Biochemist: The target is an ECF-subfamily RNA polymerase sigma-70 factor from Sphingobacteriaceae.

Target sequence: MDYQTLDEHELLALLRSDDQRAFDEIYARFHDFLFFYAYKLTQDESESRDILQALFVNLWTKRNELEIKGTILSYLHQGIKYGFLNEERRKTVVSKYKESLHKYLQEGYTHTEEAVFEKELIKRLRGLAEEMPGKSGQVFLMAHFDNLSISQIAELLDISEKTVRNLQSKAVKDVRLKLGLAIAIFLLIGANS

Starting minibinder: MLSEESKAALKRVYDFLRDLSPEELREGLSAFGLDTPENYERFRRELEAMKEQLRSVGVDPDQ

The predicted pose of the binder on its target:
Amino acid sequence: MDYQTLDEHELLALLRSDDQRAFDEIYARFHDFLFFYAYKLTQDESESRDILQALFVNLWTKRNELEIKGTILSYLHQGIKYGFLNEERRKTVVSKYKESLHKYLQEGYTHTEEAVFEKELIKRLRGLAEEMPGKSGQVFLMAHFDNLSISQIAELLDISEKTVRNLQSKAVKDVRLKLGLAIAIFLLIGANS
Amino acid sequence: MLSEESKAALKRVYDFLRDLSPEELREGLSAFGLDTPENYERFRRELEAMKEQLRSVGVDPDQ
């Protein structure tokens, strides 16, 4: 199985089934951008790595209980913010005043901005596939939105399974590059708030 | 003080953003309803800030 071609729903389903390769693929997809975001918040490599480590340990530990209402990115991005706040509390002698301040900051985090970006990311992902030249976008939509197998796609399009696999691989690569752009813009604009 | 792995991670994000064509940037911002003069300027400022951050940790942003 080529985990790099799996969409988020497929990865989450596998993760919930204790699939460590799905976990490793999630880590590989998001690590650089999440580290950048954590480092922008902390300005410290050790704190950033601690936040990311705790984030991914928690993702794995709670994999069977996950109720992600948006994208994996939105879930992990929110986890970075909470991990940062927890690290700030741990670095100081925690008092009732500082504990109340940390709770206040956590309550100020809005899910509305992330929900808007999630809807646009999903819409953009489909739009990117529809804009692809040739049959690559069609193959991507059939595989990932219509849940058709490679054999079914090959039959419907009257092309070989090898051709379907090649088109799908190209489409996934193109979609990943465009998703990376959307993620980067989301993080940059969010950091400027 | 940053490890080589962490420096490489920061550089990969910067390189991705730096290498966006004007069309790719416009498409990305438009997809999120953010295609405004203000957000283009914010993107430019953030990209410069990332460049300076790389320099401060000893990474050549132009490599």

Structural biologist: All structures and binding outcomes here are a model's predictions, and none is measured experimentally.

Biochemist: The first round makes R12W, G28D, F32Y and N39I in the binder. What happens?

Structural biologist: The set is predicted to be harmful, so the starting design remains the reference, our best so far. The variant cannot be placed reliably, leaving its contacts unknown. Originally, R12 in helix 1 forms a salt bridge with target D32, and F32 in helix 2 lies against target F117, L121 and A182. Losing that charge or burying a hydroxyl could hurt, but neither is tested alone.

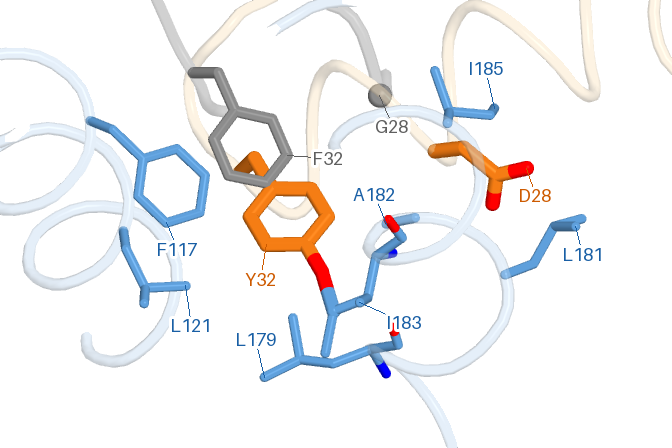
F32Y and G28D near target F117, L121, A182 and I185, with old side chains gray, new ones orange and target residues blue. Dashes in these pictures mark polar contacts in a single prediction; some don't hold up in repeat predictions, and the text doesn't count them.

Biochemist: What about L10M, in helix 1?

Structural biologist: It is predicted to be very helpful and becomes the reference. Both side chains touch the target's aromatic F35, F36 and Y39. Elsewhere, binder Q53 gains a hydrogen bond to target Q43, and binder F32 reaches target I185. Flexible methionine may let the binder settle differently, though its own unchanged partners don't explain the gain.

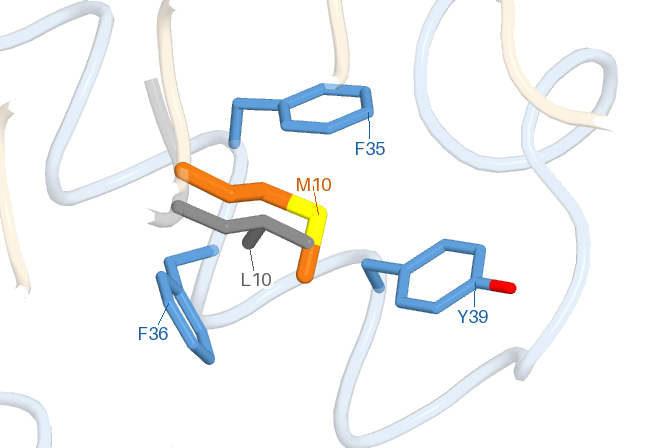
L10M beside target F35, F36 and Y39.

Biochemist: How do M10L, F16M and M50F fare together?

Structural biologist: They are predicted to be strongly helpful, and all three carry forward. Position 10 returns to leucine with the same partners. In helix 1, M16 keeps target F33 and L181 but gives up L177 and G180, while F50 in helix 3 retains target F36 and L188. The binder shifts, bringing its L17 against target I185 and L188. A ring at 50 may suit that hydrophobic surface, but the credit belongs to the set.

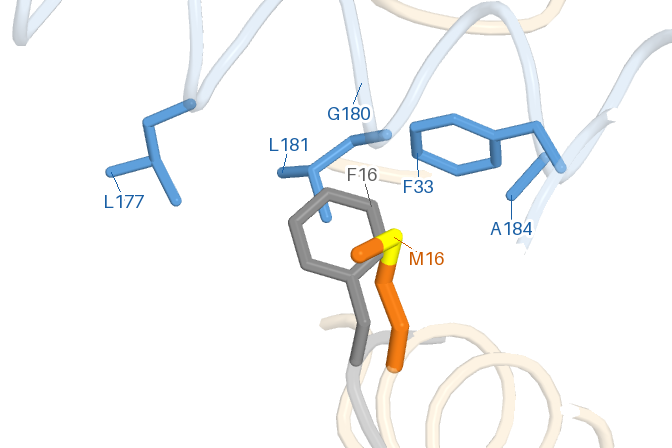
F16M among target F33, L177, G180, L181 and A184.

Biochemist: And A31I, in helix 2?

Structural biologist: This substitution is predicted to be harmful and is dropped. Alanine touches target R124, and isoleucine adds target L128 and A182. Those extra hydrophobic contacts don't explain the setback; perhaps the branched side chain fits awkwardly in this reference.

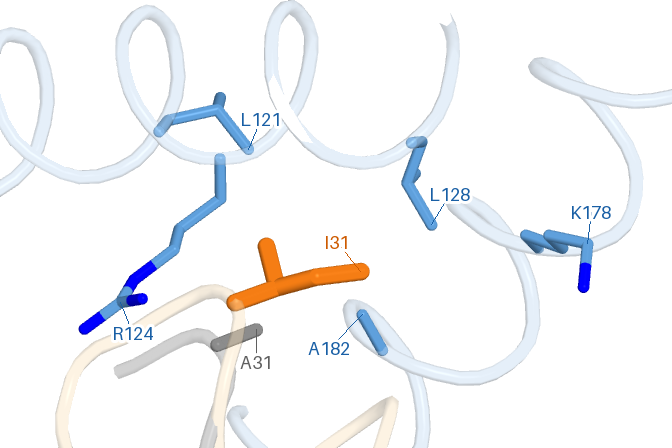
A31I with target R124, L128 and A182.

Biochemist: What does L29A do in the same helix?

Structural biologist: The prediction is that it is harmful, so leucine stays. L29 rests on target I185, which alanine hardly reaches, and binder F50 also loses target L188. Shortening the side chain probably leaves a gap in the hydrophobic packing that new contacts elsewhere cannot offset.

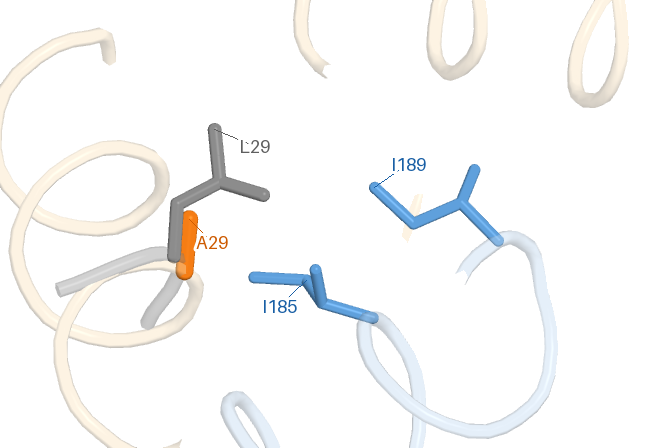
L29A near target I185 and I189.

Biochemist: The next round combines L17M, E27S, R42F and Q53N. How does it compare?

Structural biologist: It is predicted to be very harmful, and the reference stands. L17 sits against target A184, I185 and L188, whereas methionine only grazes that patch. S27 loses a faint contact with target R124. In helix 3, F42 lies against target L188, I189 and N192 but lacks arginine's hydrogen bond to the I189 backbone, and the shorter N53 lets go of target Y39 and Q43. The binder also shifts, so several losses may contribute.

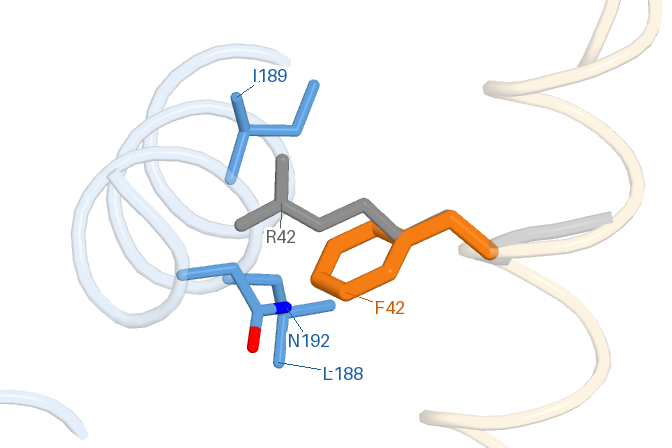
R42F near target L188, I189 and N192, with the old binder laid onto the new pose.

Biochemist: What about S30W, in helix 2?

Structural biologist: It is predicted to be harmful and is set aside. Serine has no consistent partner, while tryptophan leans on target R124. Binder E27 gains a salt bridge with target K178, but binder R42 loses its hydrogen bond to the backbone of target I189. That trade may be unfavorable.

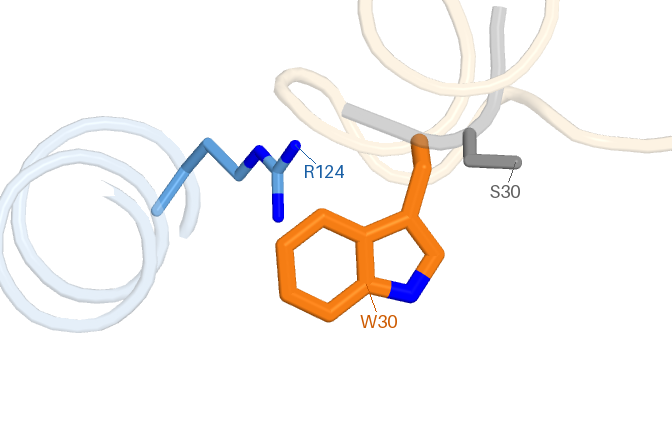
S30W beside target R124.

Biochemist: How does the design respond to A9L, N39G, F43N and F50Y?

Structural biologist: Together they are predicted to be severely harmful, and none is kept. No dependable bound arrangement emerges. In the reference, A9 in helix 1 only brushes the target, while N39, F43 and F50 in helix 3 collectively cover target F36, I185, L188 and I189. Glycine may loosen the helix and added polar groups may suit that surface poorly, but the causes cannot be separated.

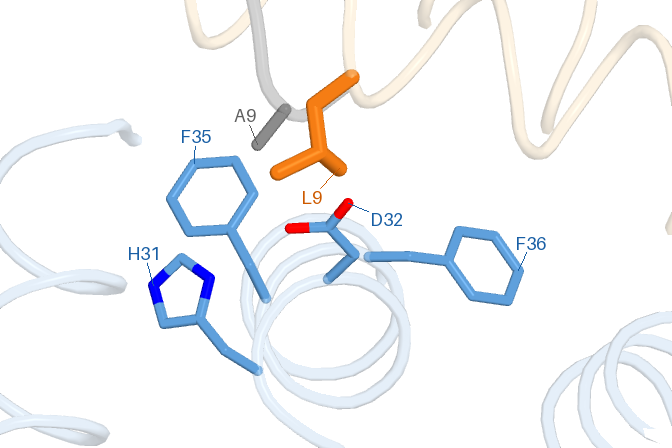
A9L near target H31, D32, F35 and F36.

Biochemist: And S6E, early in helix 1?

Structural biologist: That is predicted to be harmless, with no real gain, so the reference stays. Both residues touch target F35, but glutamate swaps serine's hydrogen bond to target E45 for a salt bridge with target R49. Binder S3 also loses its hydrogen bonds to that same E45. One polar network seems to substitute for another.

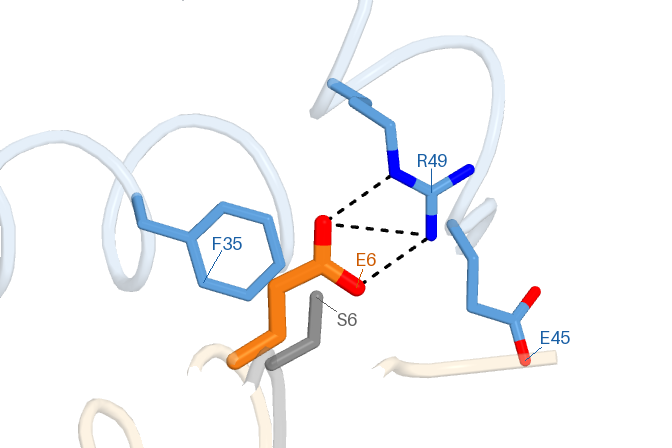
S6E with target F35, E45 and R49.

Biochemist: What comes of M1S, L20A, S30W and A31I?

Structural biologist: This combination is predicted to be helpful and becomes the reference. The terminal S1 only skims target E45, as methionine does. A20, in a loop, keeps target L181 but loses I185. W30 now lies on target R124 and makes a backbone hydrogen bond to it, while position 31 leaves that arginine for target L128, K178 and A182.

S30W and A31I are each predicted to be harmful alone. They may cooperate, with tryptophan taking the arginine as isoleucine settles nearby, although the other two substitutions could also matter.

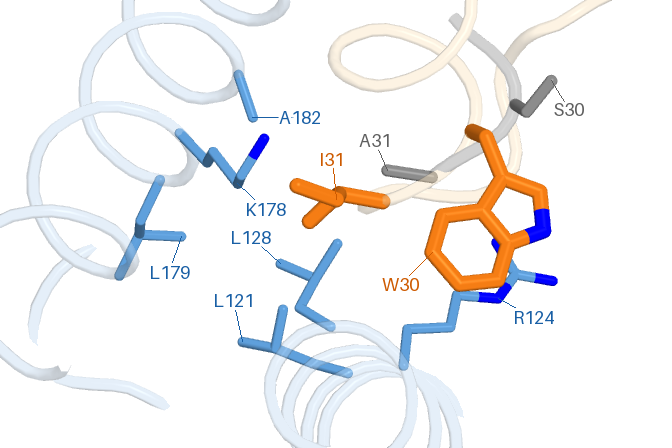
A31I and S30W among target R124, L128, K178 and A182.

Biochemist: Next come S3R, A20L and E46L. What is their effect?

Structural biologist: They are predicted to be highly harmful and are discarded. The variant's placement is too uncertain to assign contacts. In the reference, S3 in the opening loop hydrogen-bonds to target E45, A20 touches target L181, and E46 in helix 3 pairs with target K40. Leucine cannot make that salt bridge, which is one plausible cost.

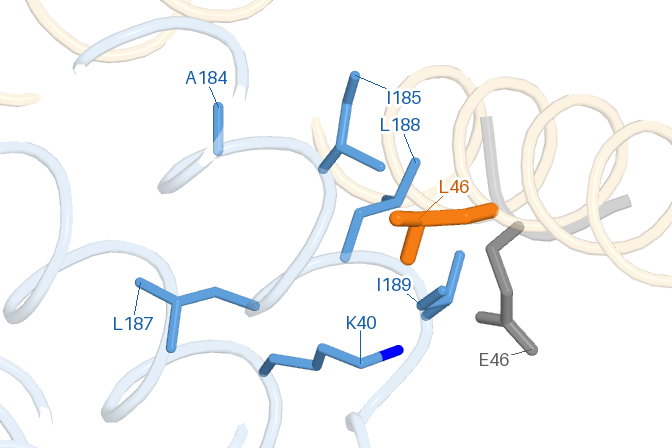
E46L near target K40 and L188, with the variant laid onto the earlier design's pose.

Biochemist: What about N39V, Q53A and V57Y, all in helix 3?

Structural biologist: The round is predicted to be very harmful, leaving the reference unchanged. V39 has less contact with target I189 than asparagine does, and A53 loses target Y39 and Q43. Y57 meets that tyrosine more fully than valine, but binder E46 loses its salt bridge with target K40. The added ring apparently cannot make up for these losses.

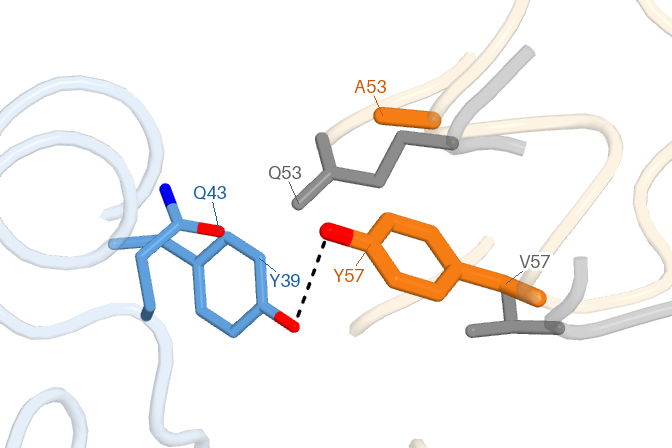
V57Y and Q53A beside target Y39 and Q43.

Biochemist: How does I31E fare?

Structural biologist: Glutamate is predicted to be strongly harmful here, so isoleucine remains. E31 forms a salt bridge with target R124 but abandons target L128, K178 and A182. Binder E27 also loses target L128 and its salt bridge with K178. The charge probably draws the side chain away from a site better served by nonpolar packing.

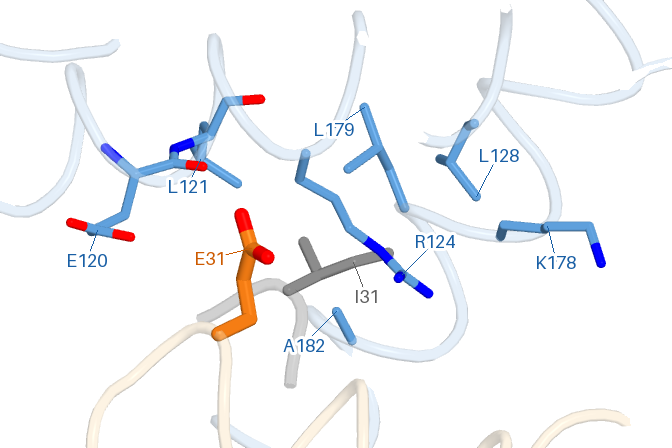
I31E among target R124, L128, K178 and A182.

Biochemist: And Q53I?

Structural biologist: It is predicted to be harmless but brings no advantage, and glutamine stays. Isoleucine keeps the contact with target Y39 without the hydrogen bond to target Q43. Binder E27 also moves away from the like charge of target E131. The hydrogen bond looks dispensable when the packing survives.

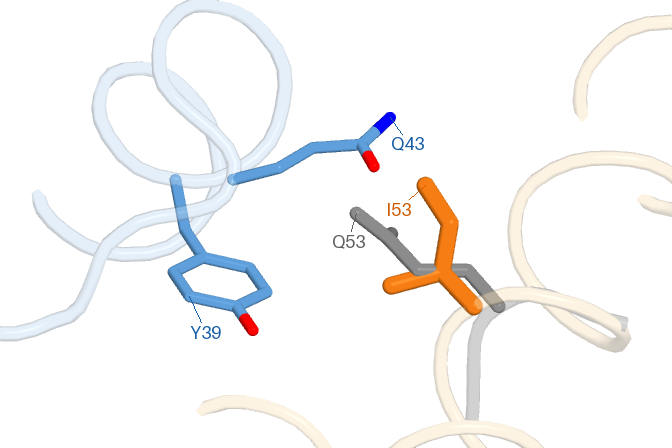
Q53I beside target Y39 and Q43.

Biochemist: What happens with L2Y, F43Q and F50W?

Structural biologist: The trio is predicted to be harmful and isn't adopted. In the opening loop, Y2 keeps leucine's partners, target Y39 and E45, and adds a hydrogen bond to the former. However, Q43 only grazes target I185 and L188, where phenylalanine sits snugly, and W50 keeps target F36 but trades L188 for Y39. Thinner coverage of the target's aliphatic residues may outweigh the new bond.

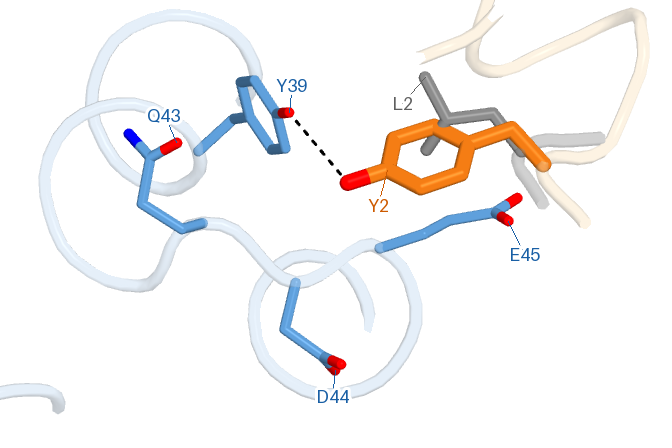
L2Y near target Y39, Q43, D44 and E45.

Biochemist: How about N39W, R42W, F50W and Q53F?

Structural biologist: These are predicted to be very harmful, so the reference holds. W39 largely loses target I189. Position 42 keeps that contact while exchanging target S193 for L188 and N192. W50 trades target L188 for K40, and F53 keeps target Y39 without bonding to Q43. Binder L17 and L25 both lose target I185, suggesting that so much bulk on helix 3 disturbs the other helices' packing.

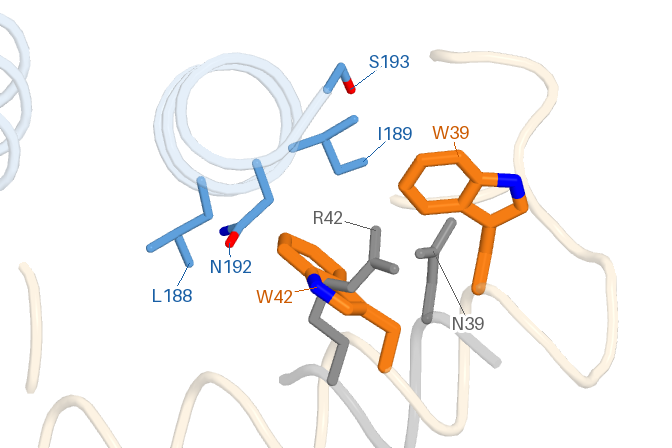
R42W and N39W near target L188, I189, N192 and S193.

Biochemist: What do L10Y, I31V and E46R do?

Structural biologist: As a group they are predicted to be severely harmful, and none carries forward. Y10 keeps leucine's aromatic partners, but the smaller V31 retains only target A182. R46 hydrogen-bonds to the backbone of target L188 and I189, replacing glutamate's salt bridge with target K40. Both reduced packing and the reversed charge near that lysine could contribute.

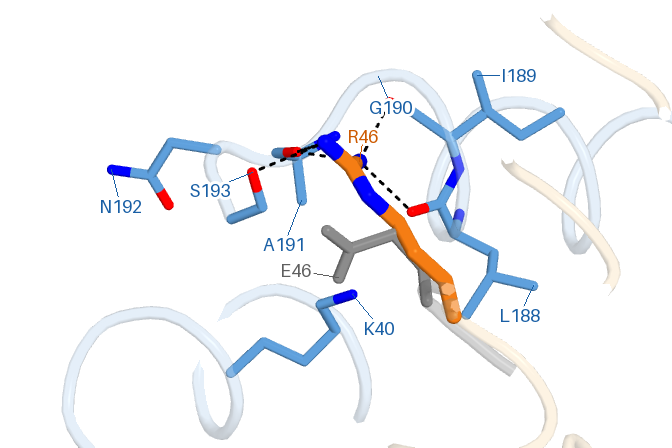
E46R with target K40, L188 and I189.

Biochemist: Which design is best overall?

Structural biologist: The reference from round ten, predicted to be far better than the start, with a confidently modelled interface. It carries M1S, F16M, L20A, S30W, A31I and M50F.

Final sequence: SLSEESKAALKRVYDMLRDASPEELREGLWIFGLDTPENYERFRRELEAFKEQLRSVGVDPDQ

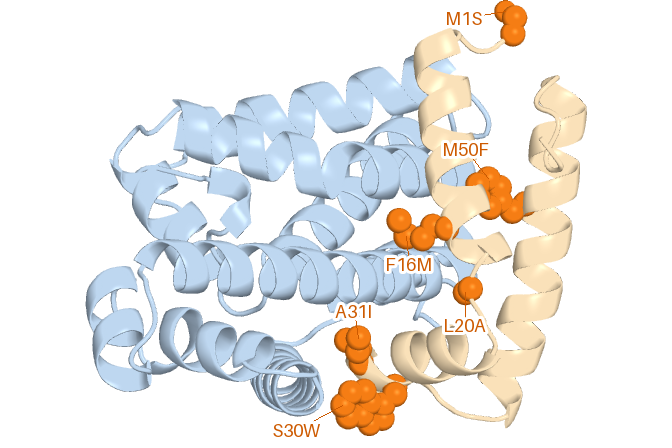
The whole final complex, with the target pale blue, the binder pale orange and side chains that differ from the start as orange spheres.

Biochemist: What does this target want from a binder?

Structural biologist: The predictions favor a broad hydrophobic face. Binder L10, V13, M16 and F50 cover the target's aromatic patch of F33, F35, F36 and Y39, and methionine also suits position 10. Binder L17, L25, L29 and F43 supply sizeable nonpolar side chains around target I185 and L188. In helix 2, the favored design combines W30 on target R124, I31 against target L128 and A182, and F32 by target F117 and L121.

Among polar contacts, it keeps binder R12 opposite target D32 and binder E46 opposite target K40. Binder position 6 accepts serine or glutamate, and 53 accepts glutamine or isoleucine, both of which reach target Y39.

The predictions disfavor alanine at binder position 29 and glutamate at 31. Less certainly, since the substitutions come in groups, they disfavor polar residues at 43, losing the negative charge at 46 and crowding helix 3 with large rings.